# Mutating an antibody Fv against the toxin MazF

The target is the toxin MazF from Yersiniaceae.

Target sequence: MIEYVPDAGDVVWLRTANGHQVVLVISAQAYNRRVGRMLCCPVTVDLKGYPFEVPLGGDPASAALADQLTSLDWRPRDAQLRGRAEPPALNAVRKLAHVLIG

Starting Fv, numbered sequentially along each chain: VH: EVQLVESGGGLVQPGGSLRLSCAASGFSIRDRYTHWVRQAPGKGLEWVGAIYASRGVTNYADSVKGRFTISADTSKNTAYLQMNSLRAEDTAVYYCARALDSLFYPTLDYWGQGTLVTVSS VL: DIQMTQSPSSLSASVGDRVTITCRASQVVDNDVAWYQQKPGKAPKLLIYAASNLHSGVPSRFSGSGSGTDFTLTISSLQPEDFATYYCQQELLIPLTFGQGTKVEIK

Backbone model:
């Protein structure tokens, strides 16, 4: 039985203390598997038009928050694949993160 | 037109095996979850499992883990349910269903007609 | 696992009646609830997703409400074609789970 390992571009459900969150995975699967963590951005349906909102589409319409890059342990959060971002959207998030980090 | 058609149901003895197919048309199964849901005669709906085809990611209900395997062939636009070590309580109509195109809600927006599996001596 | 409890298990109503079916989750599921209609011998059909969003092609007499743990499906004016069993389903957490069903019969 093969364990699910998040890969870049995956949109993933994660368990939290008070419910759940949905995130876009940025880091590569090999890193995520080896380290047990992943770099990711939150996904939201509360769209405000901020420059760092990268549209992901869907129903309801959703966006990744590229300026809220974080590192999370995905195994204890019971990571579950929900879908995938289109390549242009993933690339846009990566570009924005690069700009912010230098 | 979105359509899902299950096939492969029939009569099988306890301990036997059976493979169900879910042929999709009008959309690609590649970047969506395809779900299996069963309904025992006169009973309610029970989720069996799902596959996200392009990633090969599967999930199973505890009642079928280790006995059932879900797979997909994207070139044939078809998902499969391999059922092994069948028991009488697996007797049900088996539906396949498509997940809504949503990143938040795995809602089942289109269902096939179902295929009956009867496990009996 | 999240248990979904529907009420009532069955009901009888007349054409034109307002029908209300409730569903309670064993833990908070936010608005992650769908409703399905199933007629005898047929596959289920999606009515409502995300607690209140009407699926395409579903008549406007169907509506859904609720959040957290308590959810309601309402048929504002029952029609003859609405004889069916209705299921709620939580869609927050795998395994996905359904209510036991509510059978709607016409008097």
């Amino acid at each position: 039985m093969i364990e699910y390992v998040p890969d870049a571009g995956d949109v993933v459900w994660l368990r939290t203390a008070n419910g759940h969150q949905v995130v876009l995975v940025i880091s590569a699967q090999a890193y995520n598997r080896r380290v047990g963590r992943m770099l990711c951005c939150p996904v939201t349906v509360d769209l405000k038009g901020y420059p760092f909102e990268v549209p992901l589409g869907g129903d309801p319409a959703s966006a990744a928050l590229a300026d809220q890059l974080t590192s999370l342990d995905w195994r204890p959060r019971d990571a579950q694949l929900r879908g995938r971002a289109e390549p242009p959207a993933l690339n846009a998030v990566r570009k924005l993160a690069h700009v912010l980090i230098g | 037109e979105v359509q899902l058609v299950e096939s492969g149901g029939g009569l099988v003895q306890p301990g036997g095996s059976l493979r169900l197919s879910c042929a999709a048309s009008g959309f690609s199964i590649r970047d969506r979850y395809t779900h299996w849901v069963r309904q025992a005669p006169g009973k309610g709906l029970e989720w069996v499992g799902a596959i996200y085809a392009s990633r090969g990611v599967t999930n199973y209900a505890d009642s079928v883990k280790g006995r059932f395997t879900i797979s997909a062939d994207t070139s044939k636009n078809t998902a499969y349910l391999q059922m092994n070590s069948l028991r009488a309580e697996d007797t049900a109509v088996y539906y396949c269903a498509r997940a809504l195109d949503s990143l938040f809600y795995p809602t089942l927006d289109y269902w096939g007609q179902g295929t009956l599996v009867t496990v009996s001596s | 696992d999240i248990q979904m409890t529907q009420s009532p298990s069955s009901l009888s109503a007349s054409v034109g009646d307002r029908v209300t079916i409730t569903c309670r989750a064993s833990q908070v599921v936010d608005n992650d609830v769908a409703w399905y209609q199933q007629k005898p011998g047929k596959a289920p059909k999606l009515l409502i997703y995300a607690a209140s969003n009407l699926h395409s092609g579903v008549p406007s007499r169907f509506s859904g409400s609720g959040s957290g743990t308590d959810f309601t499906l309402t048929i504002s004016s029952l029609q003859p074609e609405d004889f069916a069993t209705y299921y709620c389903q939580q869609e927050l957490l795998i395994p996905l789970t359904f209510g036991q069903g509510t059978k709607v019969e016409i008097k």

All structures and binding effects described here are computed predictions, not measurements.

## 1. Heavy-chain Y33D + F104W

Heavy-chain Tyr33, in CDR-H1, lies against the target's Leu81 and Arg82 and hydrogen-bonds to the Leu81 backbone. Phe104, in CDR-H3, rests on target Val22, Val43, Thr44 and Val45, while its backbone bonds to Arg82. By the model's reckoning, the Y33D + F104W mutant is a far weaker binder than the starting design, which remains the incumbent.

The mutant cannot be placed reliably on the target. Losing one ring or enlarging the other could each spoil the fit, and this pair cannot separate them.

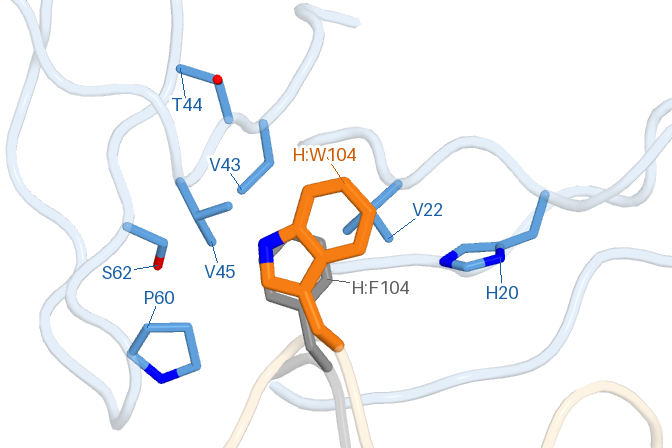
Heavy-chain F104W near target Val22, Val43, Thr44 and Val45, with the old side chain gray, the new one orange and target residues blue. The close-ups each come from a single predicted structure, whose polar contacts are dashed; the text follows the consensus of the predictions, so the two can differ.

## 2. Light-chain L92F

Light-chain Leu92, in CDR-L3, touches the target's His20 and makes a backbone hydrogen bond to Arg82. Honestly, the L92F mutant looks like a wash in the prediction, and the incumbent stays.

Phe92 covers target Gly19 and His20, and its backbone now bonds to His20. Other contacts shuffle too: the backbone of light-chain Glu91 picks up Arg82 as that of heavy-chain Phe104 lets go. The gains and losses seem to cancel.

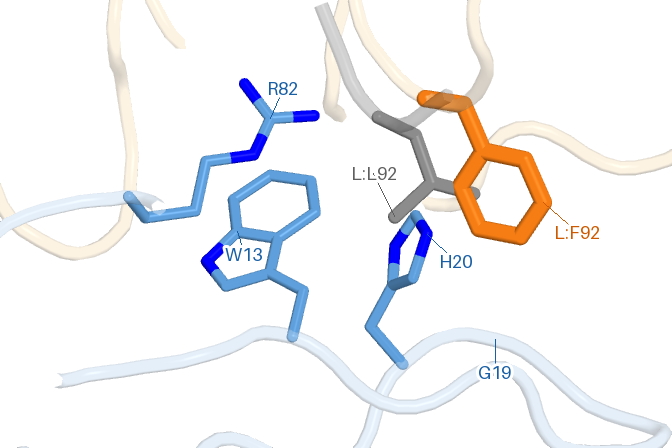
Light-chain L92F with target Trp13, Gly19, His20 and Arg82.

## 3. Heavy-chain Y33D

Here the only change is at heavy-chain Tyr33, the ring against target Leu81 and Arg82. Introducing Y33D sharply lowers the predicted affinity, so it is dropped.

Again no trustworthy pose emerges. Y33D alone is enough to account for the first mutant's loss, leaving F104W unjudged. An acid near an arginine may sound attractive, but a short carboxylate probably cannot replace a ring lying over leucine, and it is costly to strip of water.

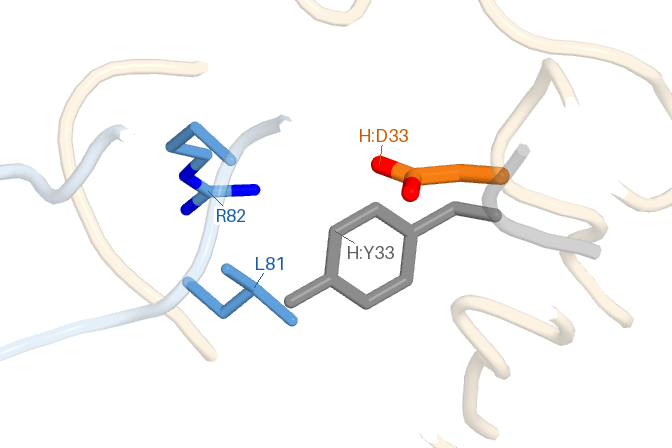
Heavy-chain Y33D with target Leu81 and Arg82.

## 4. Heavy-chain Y52R

Heavy-chain Tyr52, in CDR-H2, lies across the target's Leu81, Gly83 and Arg84. Bearing the Y52R substitution, the binder is expected to bind much less strongly, and the incumbent stands.

This mutant's placement is also uncertain, so the reason is inferred from the old contacts. A flat ring suits the exposed surface at a glycine, whereas arginine is flexible and would bring positive charge close to target Arg84.

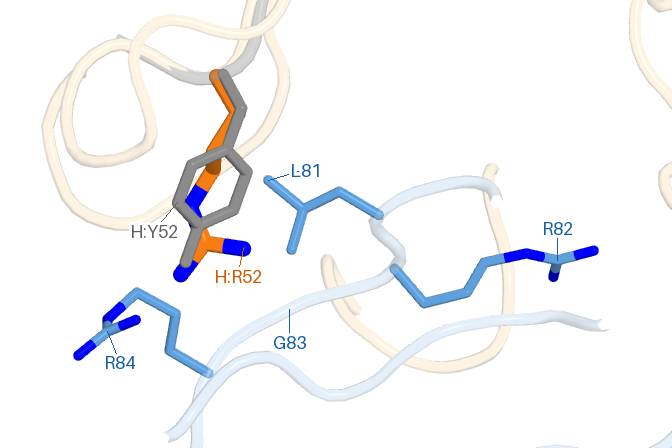
Heavy-chain Y52R, laid onto the earlier design's pose, with target Leu81, Arg82, Gly83 and Arg84.

## 5. Light-chain N53R

Light-chain Asn53, in CDR-L2, has no consistent contact with the target. By the model's reckoning, the N53R mutant is a far stronger binder, and it becomes the incumbent.

Arg53 reaches the target's Pro60, and elsewhere heavy-chain Lys65 meets target Met1. Those contacts seem modest for so large a gain. Pro60 follows the acidic Asp59, so a long, positive side chain may also suit this loop electrostatically, although no salt bridge appears in this structure.

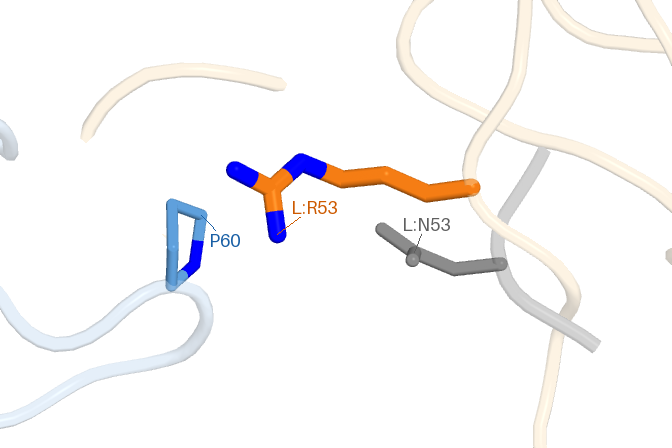
Light-chain N53R with target Pro60.

## 6. Heavy-chain S54E

Heavy-chain Ser54, in CDR-H2, only grazes the target's Arg84. Honestly, S54E looks to leave predicted binding where the incumbent has it, and it is not kept.

Glu54 does lie along Arg84 and form a salt bridge, but heavy-chain Asp31 now sits near the like-charged target Glu86. That repulsion, or the cost of desolvating the new pair, may use up the benefit.

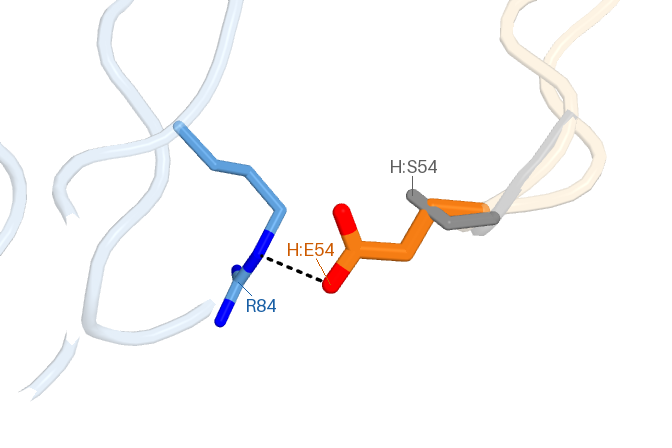
Heavy-chain S54E with target Arg84.

## 7. Heavy-chain S102L

Heavy-chain Ser102, in CDR-H3, hydrogen-bonds to the backbone of target Asp59. Introducing S102L lowers the computed affinity by a wide margin, so the serine stays.

Leu102 presses against Asp59 without that bond. Heavy-chain Phe104 also loses target Thr44, and Lys65 loses Met1. The site probably wants a small polar group that can satisfy the target's backbone.

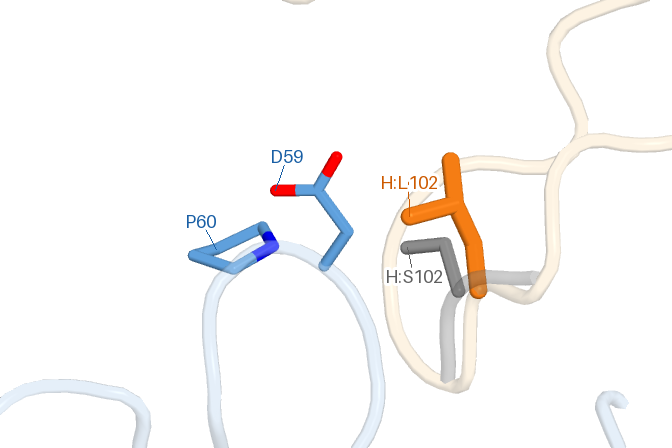
Heavy-chain S102L with target Asp59 and Pro60.

## 8. Light-chain E91I

Light-chain Glu91, in CDR-L3, makes only glancing contact with target Arg82. Bearing the E91I substitution, the binder is predicted to bind less strongly, and the mutation is set aside.

Ile91 gains a backbone hydrogen bond to Arg82, while the contact between heavy-chain Lys65 and target Met1 disappears. This does not really explain the loss. The glutamate may offer Arg82 a favorable charge from a distance, or help shape its own loop.

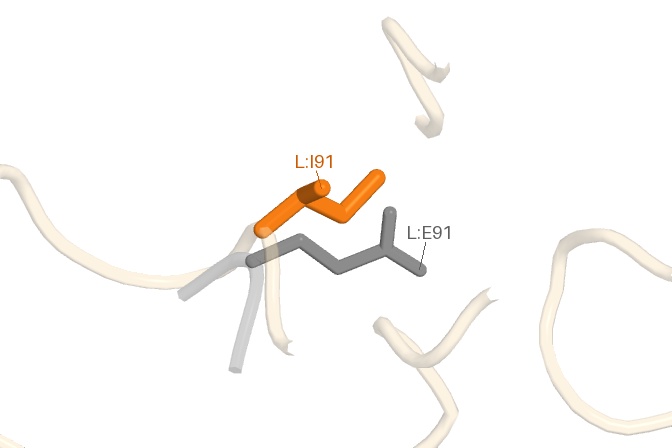
Close-up of light-chain E91I, with no target residue near enough to be drawn.

## 9. Heavy-chain Y105V

Heavy-chain Tyr105, in CDR-H3, rests against the target's Pro60. By the model's reckoning, the Y105V mutant is a much weaker binder than the incumbent, and it is discarded.

Val105 leaves Pro60 and merely brushes target Arg82. Light-chain Arg53 gains a salt bridge to target Asp59, yet that does not compensate. Aromatic rings stack well on proline, and valine is probably too short to stand in.

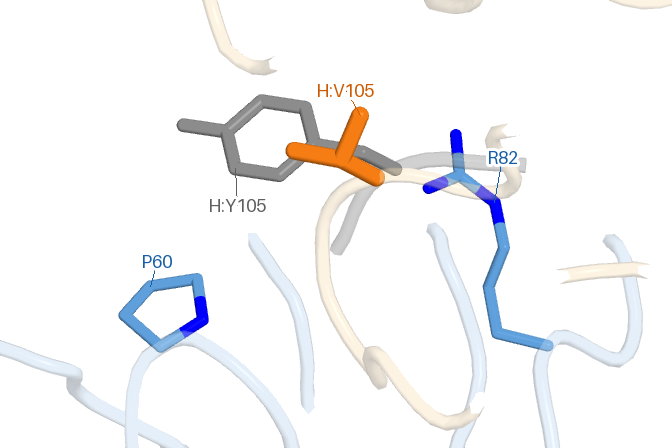
Heavy-chain Y105V with target Pro60 and Arg82.

## 10. Heavy-chain D101T + S102A

Heavy-chain Asp101 and Ser102 both hydrogen-bond to the backbone of target Asp59, the first through its own backbone. Honestly, the D101T + S102A mutant looks like a long step backward in the prediction, and neither mutation is kept.

Both bonds vanish. Thr101 hardly reaches Asp59, and Ala102 skims target Arg82, Gly83 and Arg84 instead, suggesting a shifted loop. Neither mutation can be blamed alone, though the result fits S102L in pointing to the serine's hydroxyl.

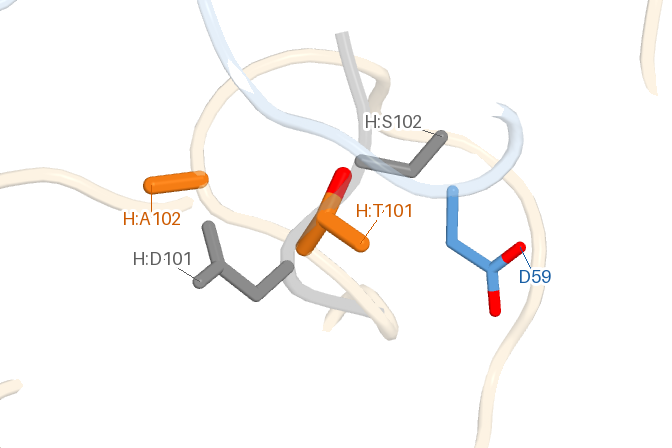
Heavy-chain D101T + S102A with target Asp59, the old binder laid onto the new pose.

## 11. Light-chain L93R

Light-chain Leu93, in CDR-L3, sits against the target's Trp13. Introducing L93R leaves the predicted affinity about the same, and the incumbent is unchanged.

Arg93 keeps the Trp13 contact but comes close to target Arg15. Its long side chain can presumably cover the indole as leucine does, with any added attraction perhaps offset by the neighboring positive charge.

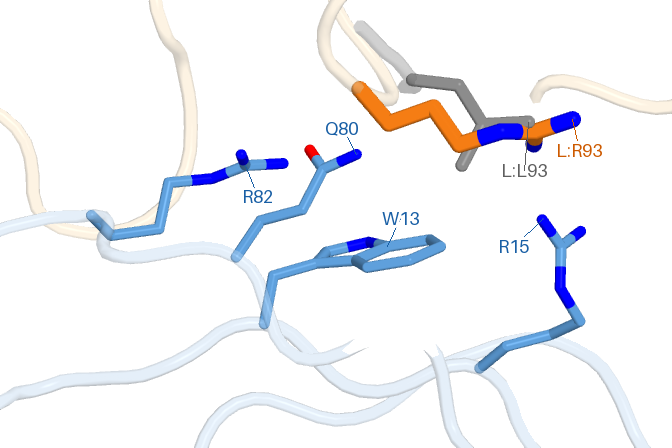
Light-chain L93R with target Trp13, Arg15, Gln80 and Arg82.

## 12. Heavy-chain P106L

Heavy-chain Pro106, in CDR-H3, touches the target's Arg82. Bearing the P106L substitution, the binder is modelled as binding more strongly, and this mutant, which retains light-chain N53R, takes over as incumbent.

Leu106 still touches Arg82, and the changes lie elsewhere. Light-chain Arg53 forms a salt bridge with target Asp59, heavy-chain Phe104 trades target Thr44 for Pro60, and heavy-chain Arg55 settles against target Asp10. Light-chain Asp30 loses a hydrogen bond to target His20. The Lys65 contact with Met1 goes too, so it looks dispensable. Removing proline's constraint may let CDR-H3 seat itself better.

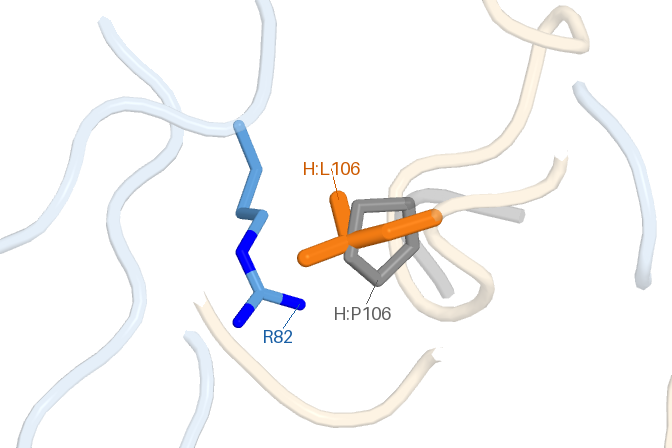
Heavy-chain P106L with target Arg82.

## 13. Light-chain D32Y + L93R

Light-chain Asp32, in CDR-L1, has no lasting hold on the target, and Leu93 lies against target Trp13. By the model's reckoning, the D32Y + L93R mutant is a stronger binder, and both mutations enter the incumbent.

Tyr32 leans on target His20 and hydrogen-bonds to it. Arg93 contacts both Trp13 and Arg15, despite sharing the latter's charge. Heavy-chain Phe104 gives up Pro60 and its backbone bond to Arg82, and heavy-chain Arg55 eases off Asp10. Since L93R alone was neutral, the tyrosine is the likelier source of the gain, but that comparison preceded P106L and D32Y is never tested alone.

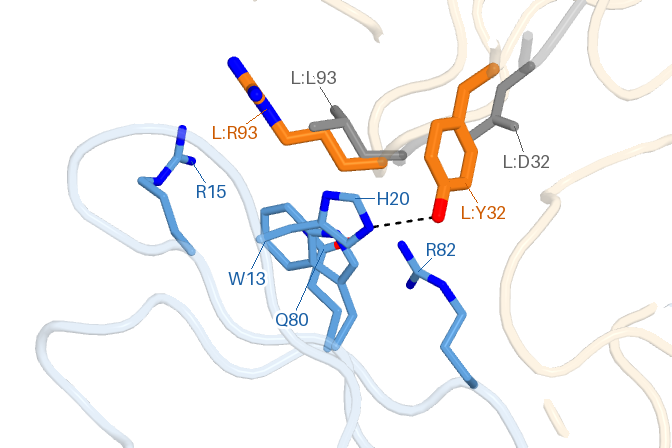
Light-chain D32Y + L93R with target Trp13, Arg15, His20, Gln80 and Arg82.

## 14. Heavy-chain L103Y

Heavy-chain Leu103, in CDR-H3, nestles against the target's Val11 and Leu56. Honestly, L103Y looks like an even trade in the prediction, so the leucine remains.

Tyr103 keeps both contacts, adds target Ser62 and Gly83, and hydrogen-bonds to the backbones of Leu56 and Arg84. Why the extra contacts bring no benefit is unclear; they may only repay the cost of burying a hydroxyl.

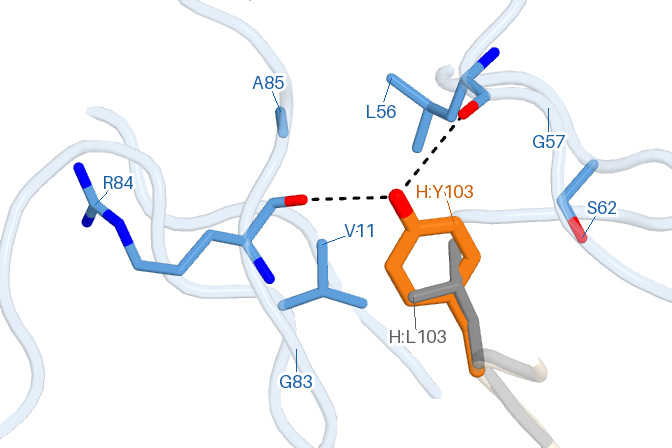
Heavy-chain L103Y with target Val11, Leu56, Ser62, Gly83 and Arg84.

## 15. Heavy-chain Y33F + V57Y

Heavy-chain Tyr33 covers target Leu81 and Arg82 and bonds to the Leu81 backbone, while Val57, in CDR-H2, touches target Tyr4 and Leu81. Introducing Y33F + V57Y keeps the computed affinity roughly level, and the incumbent stands.

Both new rings preserve the packing, and Tyr57 supplies the bond to Leu81 that Phe33 cannot make. Light-chain Arg93 loses target Arg15, and light-chain Ile94 its backbone bond to target Gln80. Beside Y33D, this suggests that the ring matters at position 33, while the hydroxyl may be replaceable from next door.

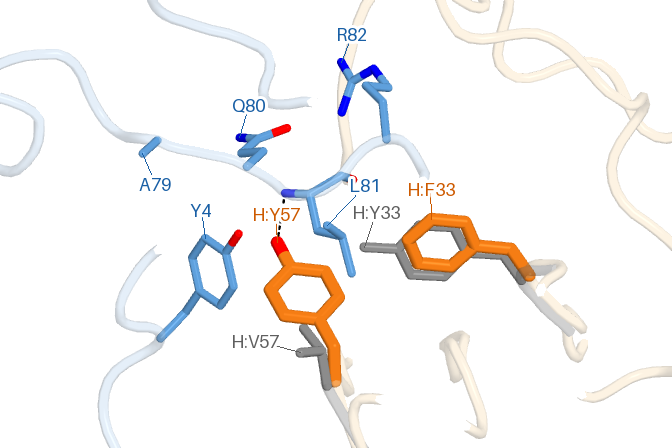
Heavy-chain Y33F + V57Y with target Tyr4, Gln80, Leu81 and Arg82.

## The resulting design

The best design is mutant 13, carrying heavy-chain P106L and light-chain D32Y + N53R + L93R. It is predicted to bind far better than the start, with a confidently modelled interface.

Final sequence: VH: EVQLVESGGGLVQPGGSLRLSCAASGFSIRDRYTHWVRQAPGKGLEWVGAIYASRGVTNYADSVKGRFTISADTSKNTAYLQMNSLRAEDTAVYYCARALDSLFYLTLDYWGQGTLVTVSS VL: DIQMTQSPSSLSASVGDRVTITCRASQVVDNYVAWYQQKPGKAPKLLIYAASRLHSGVPSRFSGSGSGTDFTLTISSLQPEDFATYYCQQELRIPLTFGQGTKVEIK

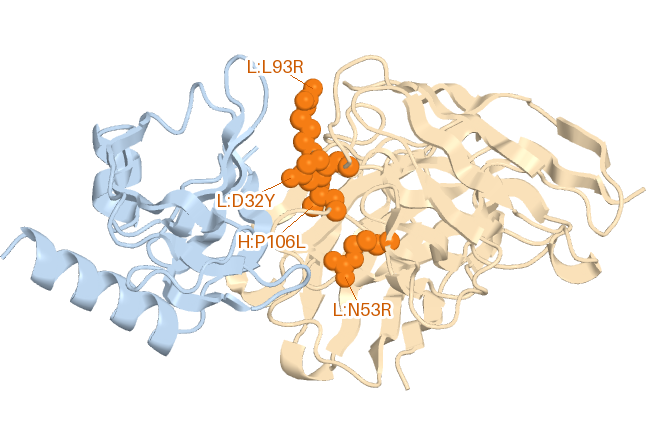
The whole final complex, with the target pale blue, the binder pale orange and side chains that differ from the start as orange spheres.

## What MazF wants from a binder

Over the target strand from Leu81 to Arg84, the predictions favor aromatic rings at heavy-chain 33 and 52, with a hydrogen bond to the Leu81 backbone. At the target's Asp59 and Pro60, they favor a small hydroxyl at heavy-chain 102, a ring at heavy-chain 105 and arginine at light-chain 53. Leucine is preferred to proline at heavy-chain 106, and tyrosine at light-chain 32 probably helps by engaging target His20.

Between these sites, heavy-chain Phe104 and either leucine or tyrosine at 103 cover the target's hydrophobic Val11, Val22, Val43, Val45 and Leu56. Light-chain 92 and 93 and heavy-chain 54 accept the alternatives tried.

The predictions argue against aspartate at heavy-chain 33, arginine at 52, shrinking Tyr105, breaking the hydrogen bonds to the backbone of target Asp59, and replacing light-chain Glu91 with isoleucine. They also give no automatic reward for an extra salt bridge or hydrogen bond, least of all when an existing aromatic contact is lost.